Nanobody substitutions at the surface of endonuclease MutS2

The target is endonuclease MutS2 from Planctomycetota, possibly a single domain of it.

Target sequence: MSVFDKSQSQKGGFERLLAKIPGFKGYLSKECRRESDKIERDLIAKAFDESREPLRRTVQKVADTGNFDSLRCISGMEPLEKLIEKIGNRIRFADYGYSGFFDTIKVDDAALERMYQFDLGMYEKAEQLSKRTRELPGLAGDADALKAEIEMLTQLVREIDKEFDLREKVLLT

Starting nanobody, numbered sequentially along the chain: EVQLVESGGGLVQAGESLRLSCAASGSNIGFVIMGWYRQPPGKQREGVAAITMRGIQIYAESVKGRFAISKANAKNTVYLQMNSLRPEDTAVYYCKVLMATKEYWGQGTQVTVSS

In silico complex, binder last:
């Protein structure tokens, strides 16, 4: 059962799936694929951008306590913020290296389903990144919880980065 | 291998100033947290000041307004300017590098403040 078949037989269900990745509808048309790709990358990059200020605020809150036992949390947060900036910029400014790239993407039901599920996975992780960093300042008084959360967020960012490295291959197969 | 070489300790009178230096090798101080700790006679080691990768400064309450931490990335060196010294500042001062999972300490330098 293809994504297209589900859309025709379950009106509304396909639209709910597409709503999770607002730009994906553009892949249904060769003419819109470049713009759709940029919309999706910009959404992920926006989540990265939104994550940086709460993280910097959390660093400042921990520093303001004067608690030297909490310095290890800062030692993880500052590299994470730099990693978020680096990877967010990689995603925002990605270049596939040739002008015909989006014309070579085959559009059949299996390919569309694979592309959708791949982009959905990255998008959901990016949304988690944005949400959880907004909650970080509330953890500034709990060094153990903050450290654990920073480690999980660092892993999440690295997973998105790894998946993004594979995205070109997914789009071509 | 990270190595830290401290200098600048000595004997001074209350109210005077000292500047401690810590030259680092085996690590770029632009990517780590650098700190100063001290151990007063008969007491546990305590934090004095730290400077983060991005330059955020942290001070113990007892030294705020009197001590200033800084770093010179080009010289891979962190400094502690200690002004208005008091007899209770007498301690062995240690430089520290804090990485994600490891920390490294210098050998310590004695600061003695006479009344």
């Amino acid at each position: 059962m293809s994504v297209f078949d589900k859309s025709q037989s379950q009106k509304g269900g396909f639209e709910r799936l597409l709503a999770k990745i607002p730009g994906f509808k553009g892949y249904l048309s060769k003419e819109c694929r470049r713009e759709s790709d940029k919309i999706e990358r910009d959404l992920i990059a926006k989540a990265f951008d939104e994550s940086r200020e709460p993280l910097r605020r959390t660093v400042q809150k921990v520093a303001d306590t004067g608690n030297f036992d909490s310095l290890r949390c800062i030692s993880g947060m500052e590299p994470l913020e730099k990693l978020i900036e680096k990877i967010g910029n990689r995603i925002r400014f990605a270049d596939y290296g040739y002008s015909g790239f989006f014309d070579t993407i085959k559009v059949d039901d299996a390919a569309l389903e694979r592309m959708y599920q791949f982009d959905l996975g990255m998008y959901e992780k990016a949304e988690q990144l944005s949400k959880r960093t907004r909650e970080l300042p509330g953890l500034a008084g709990d060094a153990d919880a903050l450290k654990a959360e920073i480690e999980m967020l660092t892993q999440l960012v690295r997973e998105i980065d790894k998946e993004f490295d594979l995205r070109e291959k997914v789009l071509l197969t | 291998e990270v190595q830290l070489v401290e200098s600048g300790g000595g004997l001074v009178q209350a109210g005077e100033s000292l500047r401690l230096s810590c030259a680092a090798s085996g690590s770029n101080i632009g990517f780590v947290i650098m700190g100063w700790y001290r151990q007063p006679p008969g007491k546990q080691r305590e934090g004095v000041a730290a400077i983060t990768m991005r330059g955020i400064q942290i001070y113990a309450e007892s030294v705020k307004g009197r001590f200033a931490i800084s770093k010179a990335n080009a010289k891979n060196t962190v400094y502690l300017q200690m002004n208005s010294l008091r007899p209770e500042d007498t301690a062995v001062y240690y430089c520290k590098v804090l990485m994600a999972t490891k920390e490294y300490w210098g050998q310590g330098t004695q600061v003695t403040v006479s009344s």

All structures and outcomes here are a model's predictions, plausible but untested by experiment.

1. The first mutant combines I58P and Y59D in the nanobody's CDR2. I58 rests against target A63, G66, F68 and L71, while Y59 grazes G66 and F68. It ranks far lower than the starting design, which remains the baseline, and cannot be docked reliably. Proline may distort the backbone that presents position 58 to this nonpolar patch.

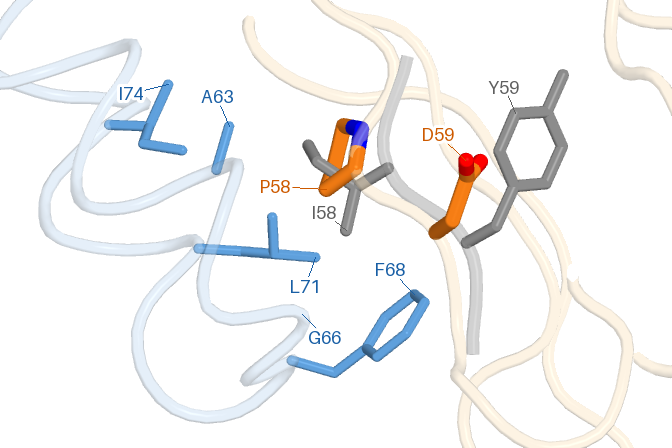
I58P and Y59D overlaid on the earlier pose, with old side chains gray, new ones orange and target A63, G66, F68 and L71 blue. Each close-up shows one of several predicted models, with close polar atoms joined by dashes; the text follows the consensus of the predictions, so the two can differ.

2. A50P and I58F replace CDR2 residues that both touch target F68 and L71. The mutant scores far below the baseline, with no dependable binding mode. Proline could strain the strand, or the rigid ring could crowd the patch.

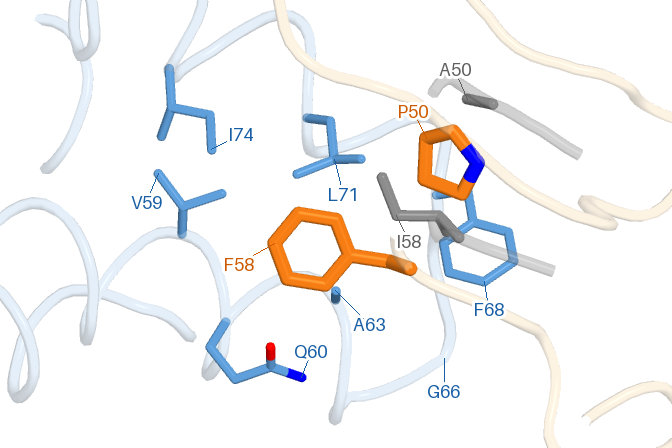
A50P and I58F near target A63, F68 and L71.

3. I33V shortens a CDR1 residue lying against target I74 and S75, and I56T alters a CDR2 residue that skims target V59, Q60, A63 and E78. The pair ranks lower. T56 stays peripheral, while V33 keeps S75 but loses I74, so reduced hydrophobic contact is a plausible cause.

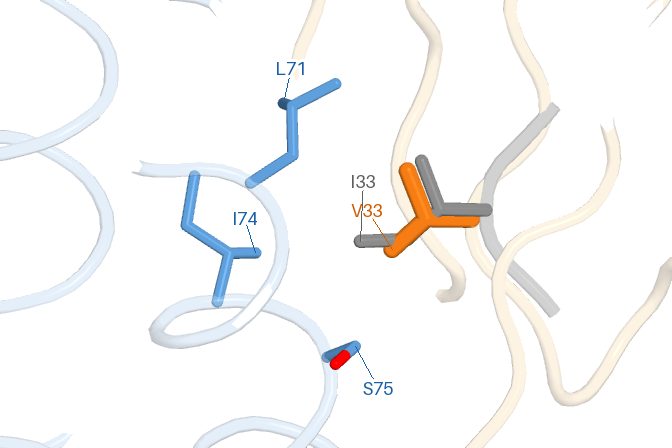
I33V beside target L71, I74 and S75.

4. This mutant carries R54L, I58V and, in CDR3, L98S. R54 touches target E78 and forms a salt bridge with E81, though it sits near the like-charged R56. I58 covers the patch around target F68, and L98 meets target L71 and R72. By the model, binding is less likely. V58 retains its partners, but the salt bridge disappears and S98 makes no lasting contact, two losses that may explain the drop.

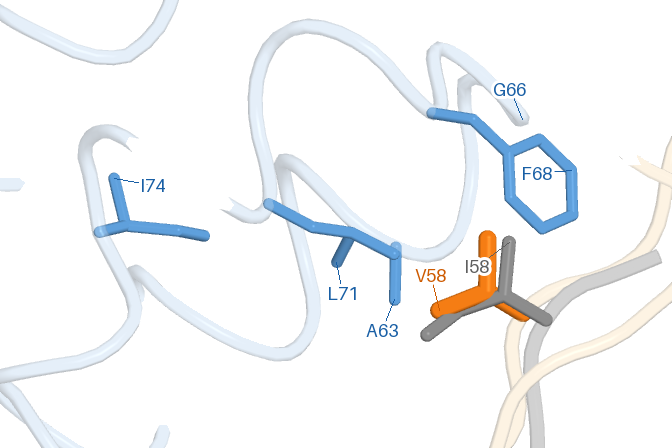
I58V among target A63, G66, F68 and L71.

5. T52S, I58P and K102R come next. T52 touches target I74 and hydrogen-bonds to E78, I58 lies on the F68 patch, and K102 brushes target R72. The mutant falls far below the baseline and has no trustworthy placement. Proline 58, shared with mutant 1, is the main suspect.

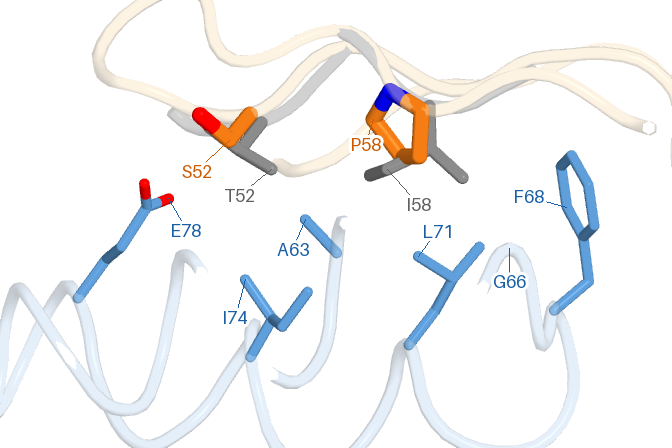
I58P and T52S overlaid on the earlier pose near target F68, L71, I74 and E78.

6. R54L is paired with I56L and Y59R, replacing the partner of target E81 and two marginal residues. This combination scores below the baseline. L54 meets target E78 and K82, L56 settles against A63, and R59 only grazes F68. The added contacts apparently fail to repay the lost salt bridge.

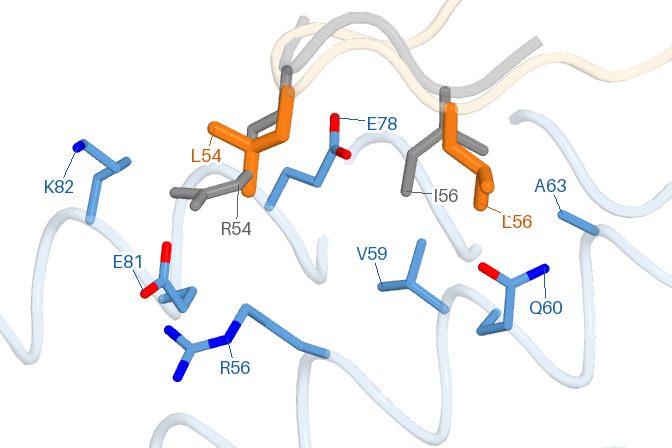
R54L and I56L near target A63, E78, E81 and K82.

7. M53S, I56E and Y59M all fall in CDR2. M53 leans on target E78 and K82 and hydrogen-bonds to E78 through its backbone; the other two lie at the rim. The mutant ranks far lower, its position unresolved. Serine removes nonpolar bulk, and E56 may be repelled by target E78.

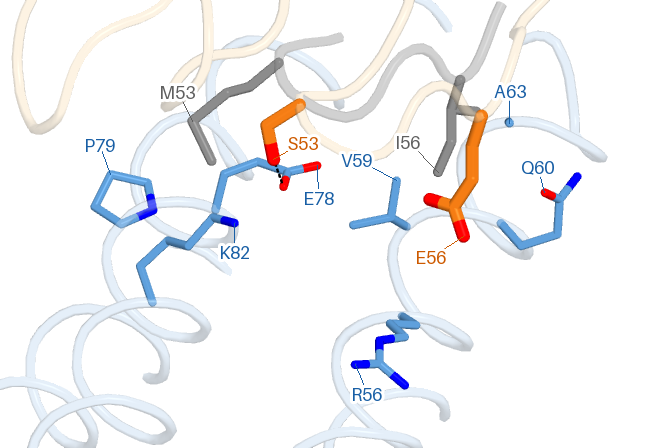
M53S and I56E near target V59, E78 and K82.

8. I58M and Y59W alter the residues facing target G66 and F68, while A100G alters a CDR3 residue whose backbone bonds to target R72. The mutant ranks higher and becomes the baseline. M58 keeps isoleucine's partners and adds target N67, W59 stays marginal, and the backbone bond from G100 goes to target S75. Flexible, unbranched methionine may fit the patch better, although no substitution is tested alone.

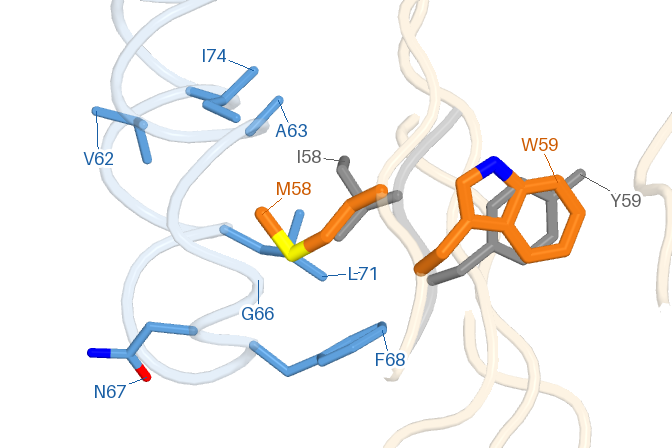
I58M and Y59W near target A63, G66, N67, F68 and L71.

9. F31W, L98N and G100Y span CDR1 and CDR3. F31 skims target K82, L98 now covers L71, R72 and S75, and G100 bonds to S75. The model rates this mutant less likely to bind. W31 remains peripheral and Y100 keeps the backbone bond, but N98 has only a faint hold, and nanobody A50 and T52 also lose contacts. Polar asparagine is probably a poor match for target L71.

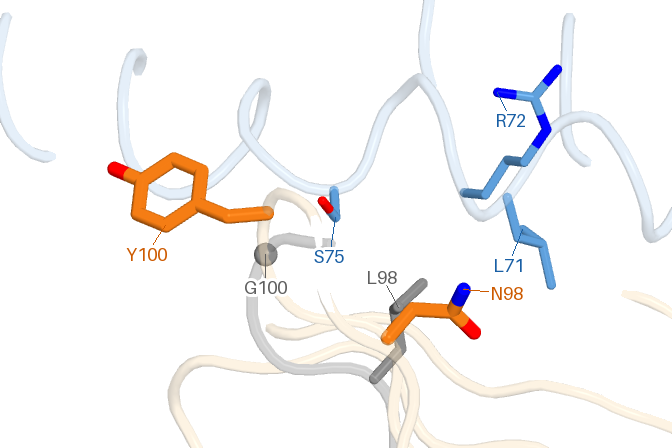
L98N and G100Y beside target L71, R72 and S75.

10. R54M and L98K replace the arginine paired with target E81 and the leucine against L71, R72 and S75. The result ranks far lower. M54 touches target R56, V59, E78 and E81 without a salt bridge, K98 retains only S75, and neighbouring contacts with L71 and I74 vanish. Repulsion between K98 and target R72 may contribute.

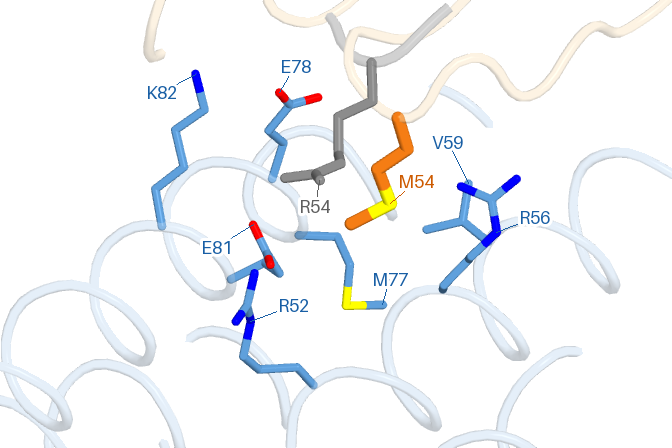
R54M near target R56, V59, E78 and E81.

11. I33K, T52A and L98F change residues that together cover target L71, R72, I74, S75 and E78. Scoring far below the baseline, the mutant yields no credible complex. Lysine brings charge to a largely nonpolar site and alanine cannot offer E78 a hydroxyl, either of which could be costly.

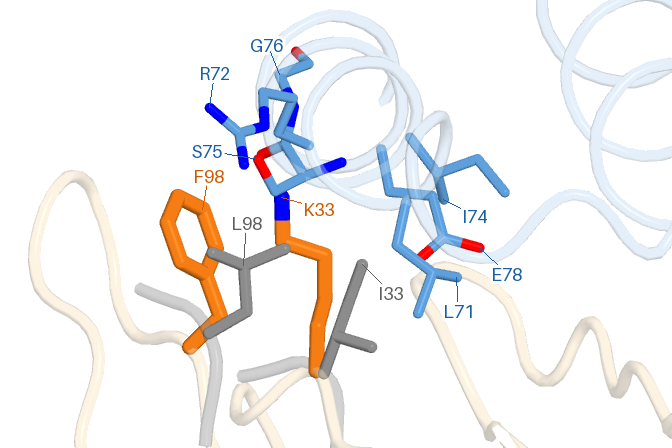
I33K and L98F overlaid on the earlier pose near target L71, R72, I74 and S75.

12. I33Y and L98F place rings where aliphatic residues meet target L71 and S75, and I56L changes a residue now resting on target V59. This mutant ranks far lower. L56 adds target A63, but Y33 loses I74 and F98 loses L71. The rings may be too bulky to seat together against this helix.

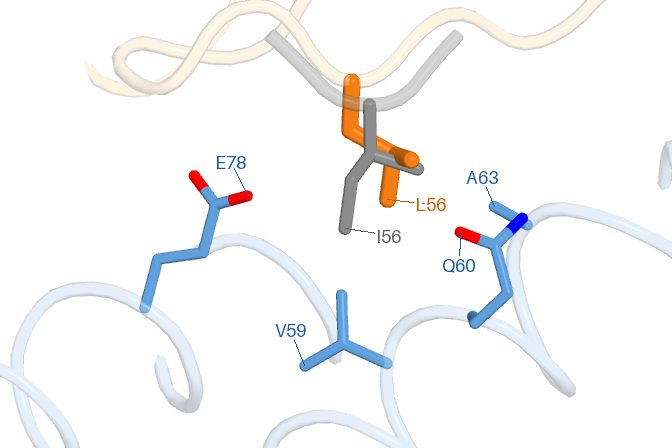
I56L near target V59, Q60 and A63.

13. F31V and E103F replace a slight contact with target K82 and a CDR3 salt bridge to target R72. The pair scores below the baseline. Neither new residue engages the target, and nanobody L98 slips off L71 and R72. That loosening may matter alongside the lost charge pair.

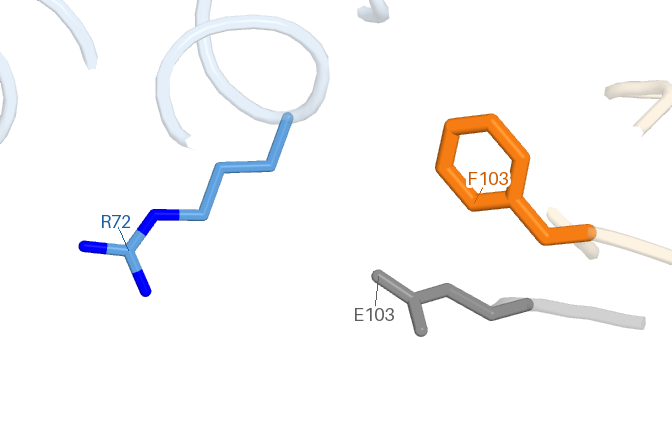
E103F beside target R72.

14. A50V, M53G and I56S alter residues touching, respectively, target F68 and L71; S75, E78 and P79; and V59. Binding is far less likely by the model, which finds no convincing orientation. Valine may crowd position 50, while the other substitutions strip away nonpolar surface.

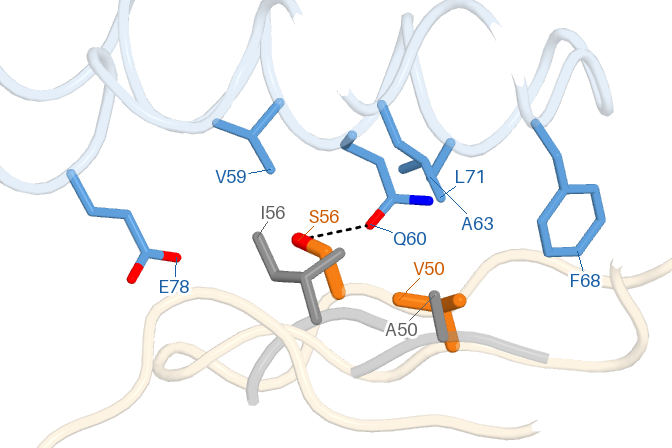
A50V and I56S near target V59, F68 and L71.

15. F31D, I56V and T101D change a residue grazing target K82, one resting on target V59, and a CDR3 residue with no lasting contact. The mutant scores above the baseline and replaces it. D31 stays clear of the target, V56 keeps V59, and D101 forms a salt bridge with target K147, while the one between nanobody E103 and target R72 lapses. The new charge pair may help, but its share is not isolated.

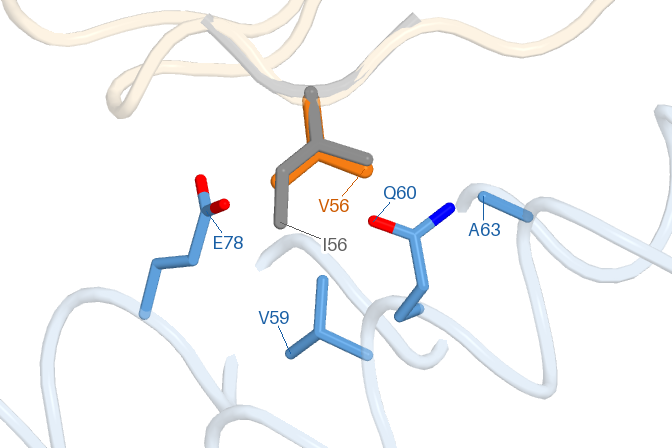
I56V near target V59, Q60 and A63.

16. I33F, T52S and L98F revisit residues facing target I74 and S75; I74 and E78; and L71, R72 and S75. Together they rank lower. F33 adds L71, F98 keeps leucine's partners, and S52 bonds to E78 but loses its nonpolar contacts. The contacts offer no clear explanation, though paired rings also fare poorly in mutant 12.

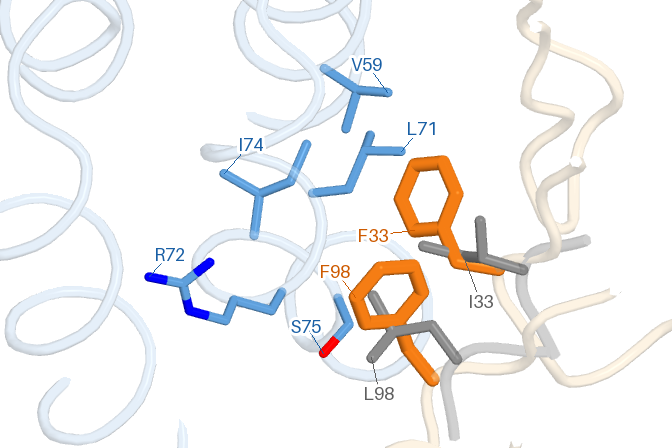
I33F and L98F against target L71, R72, I74 and S75.

17. V56E, Q57W and M58S run consecutively along CDR2. V56 touches target V59, Q57 brushes A63, and M58 spans the F68 patch. The mutant lands far below the baseline and cannot be positioned with confidence. Polar side chains at 56 and 58 probably leave the target's hydrophobic surface poorly covered.

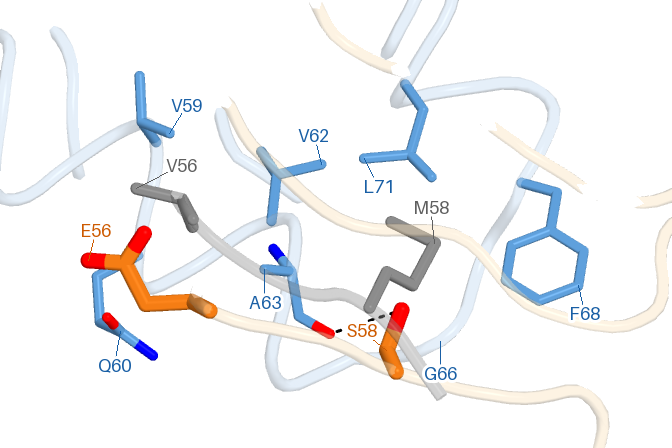
V56E and M58S near target V59, A63, F68 and L71.

18. M34W changes a CDR1 residue with no persistent target contact, and T52S trims the residue touching target I74 and E78. This mutant ranks higher and becomes the baseline. S52 keeps the hydrogen bond to E78 while giving up nonpolar contact, and W34 does not engage the target. The contacts do not explain the gain; tryptophan might act within the nanobody's fold.

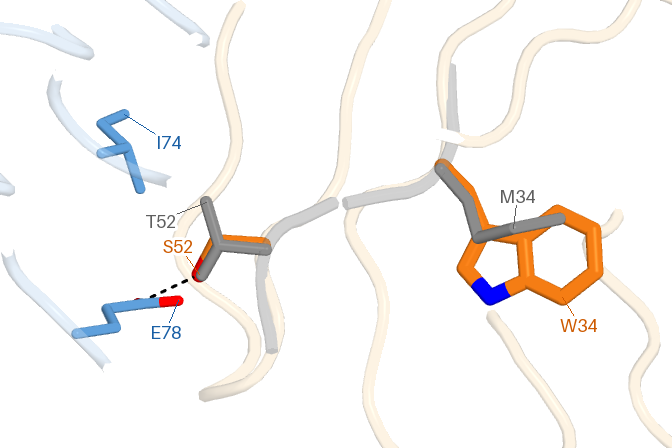
T52S and M34W with target I74 and E78.

Mutant 18 is the best design overall. It carries F31D, M34W, T52S, I56V, I58M, Y59W, A100G and T101D, ranks far higher than the start, and has a confidently predicted interface.

Final sequence: EVQLVESGGGLVQAGESLRLSCAASGSNIGDVIWGWYRQPPGKQREGVAAISMRGVQMWAESVKGRFAISKANAKNTVYLQMNSLRPEDTAVYYCKVLMGDKEYWGQGTQVTVSS

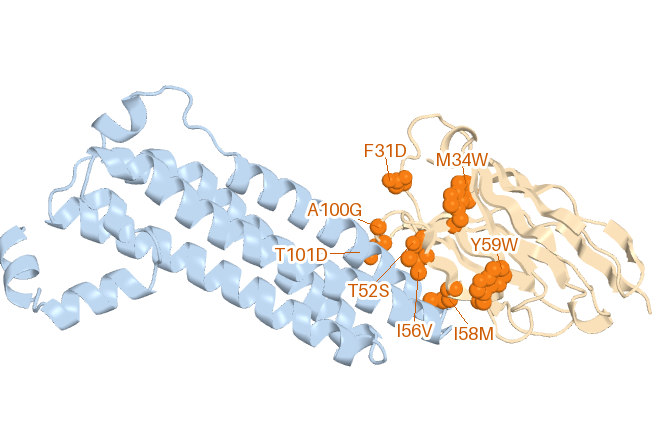
The final complex, with the target pale blue, the nanobody pale orange and side chains that differ from the start as orange spheres.

The predictions favor nonpolar coverage of the target surface from V59 to S75. Nanobody M58 spans the patch around target F68 and L71, supported by small A50 and framework Y37, while V56 meets target V59 and Q60. Aliphatic I33 and L98 suit target I74 and L71, respectively, and both touch S75.

At the polar edge, the model favors a hydroxyl at nanobody position 52 for target E78, methionine at 53 against E78 and P79, and arginine at 54 for E81. The backbones of 53 and 54 bond to target E78, and that of G100 to S75. Aspartate at 101 is a less certain preference, since its bridge to target K147 is not among the final design's steady contacts.

Because substitutions come in groups, the cautions are inferences. The predictions disfavor proline at nanobody positions 50 or 58, rings at both 33 and 98, polar or charged residues at 33, 56, 58 or 98, shrinking M53, and removing R54.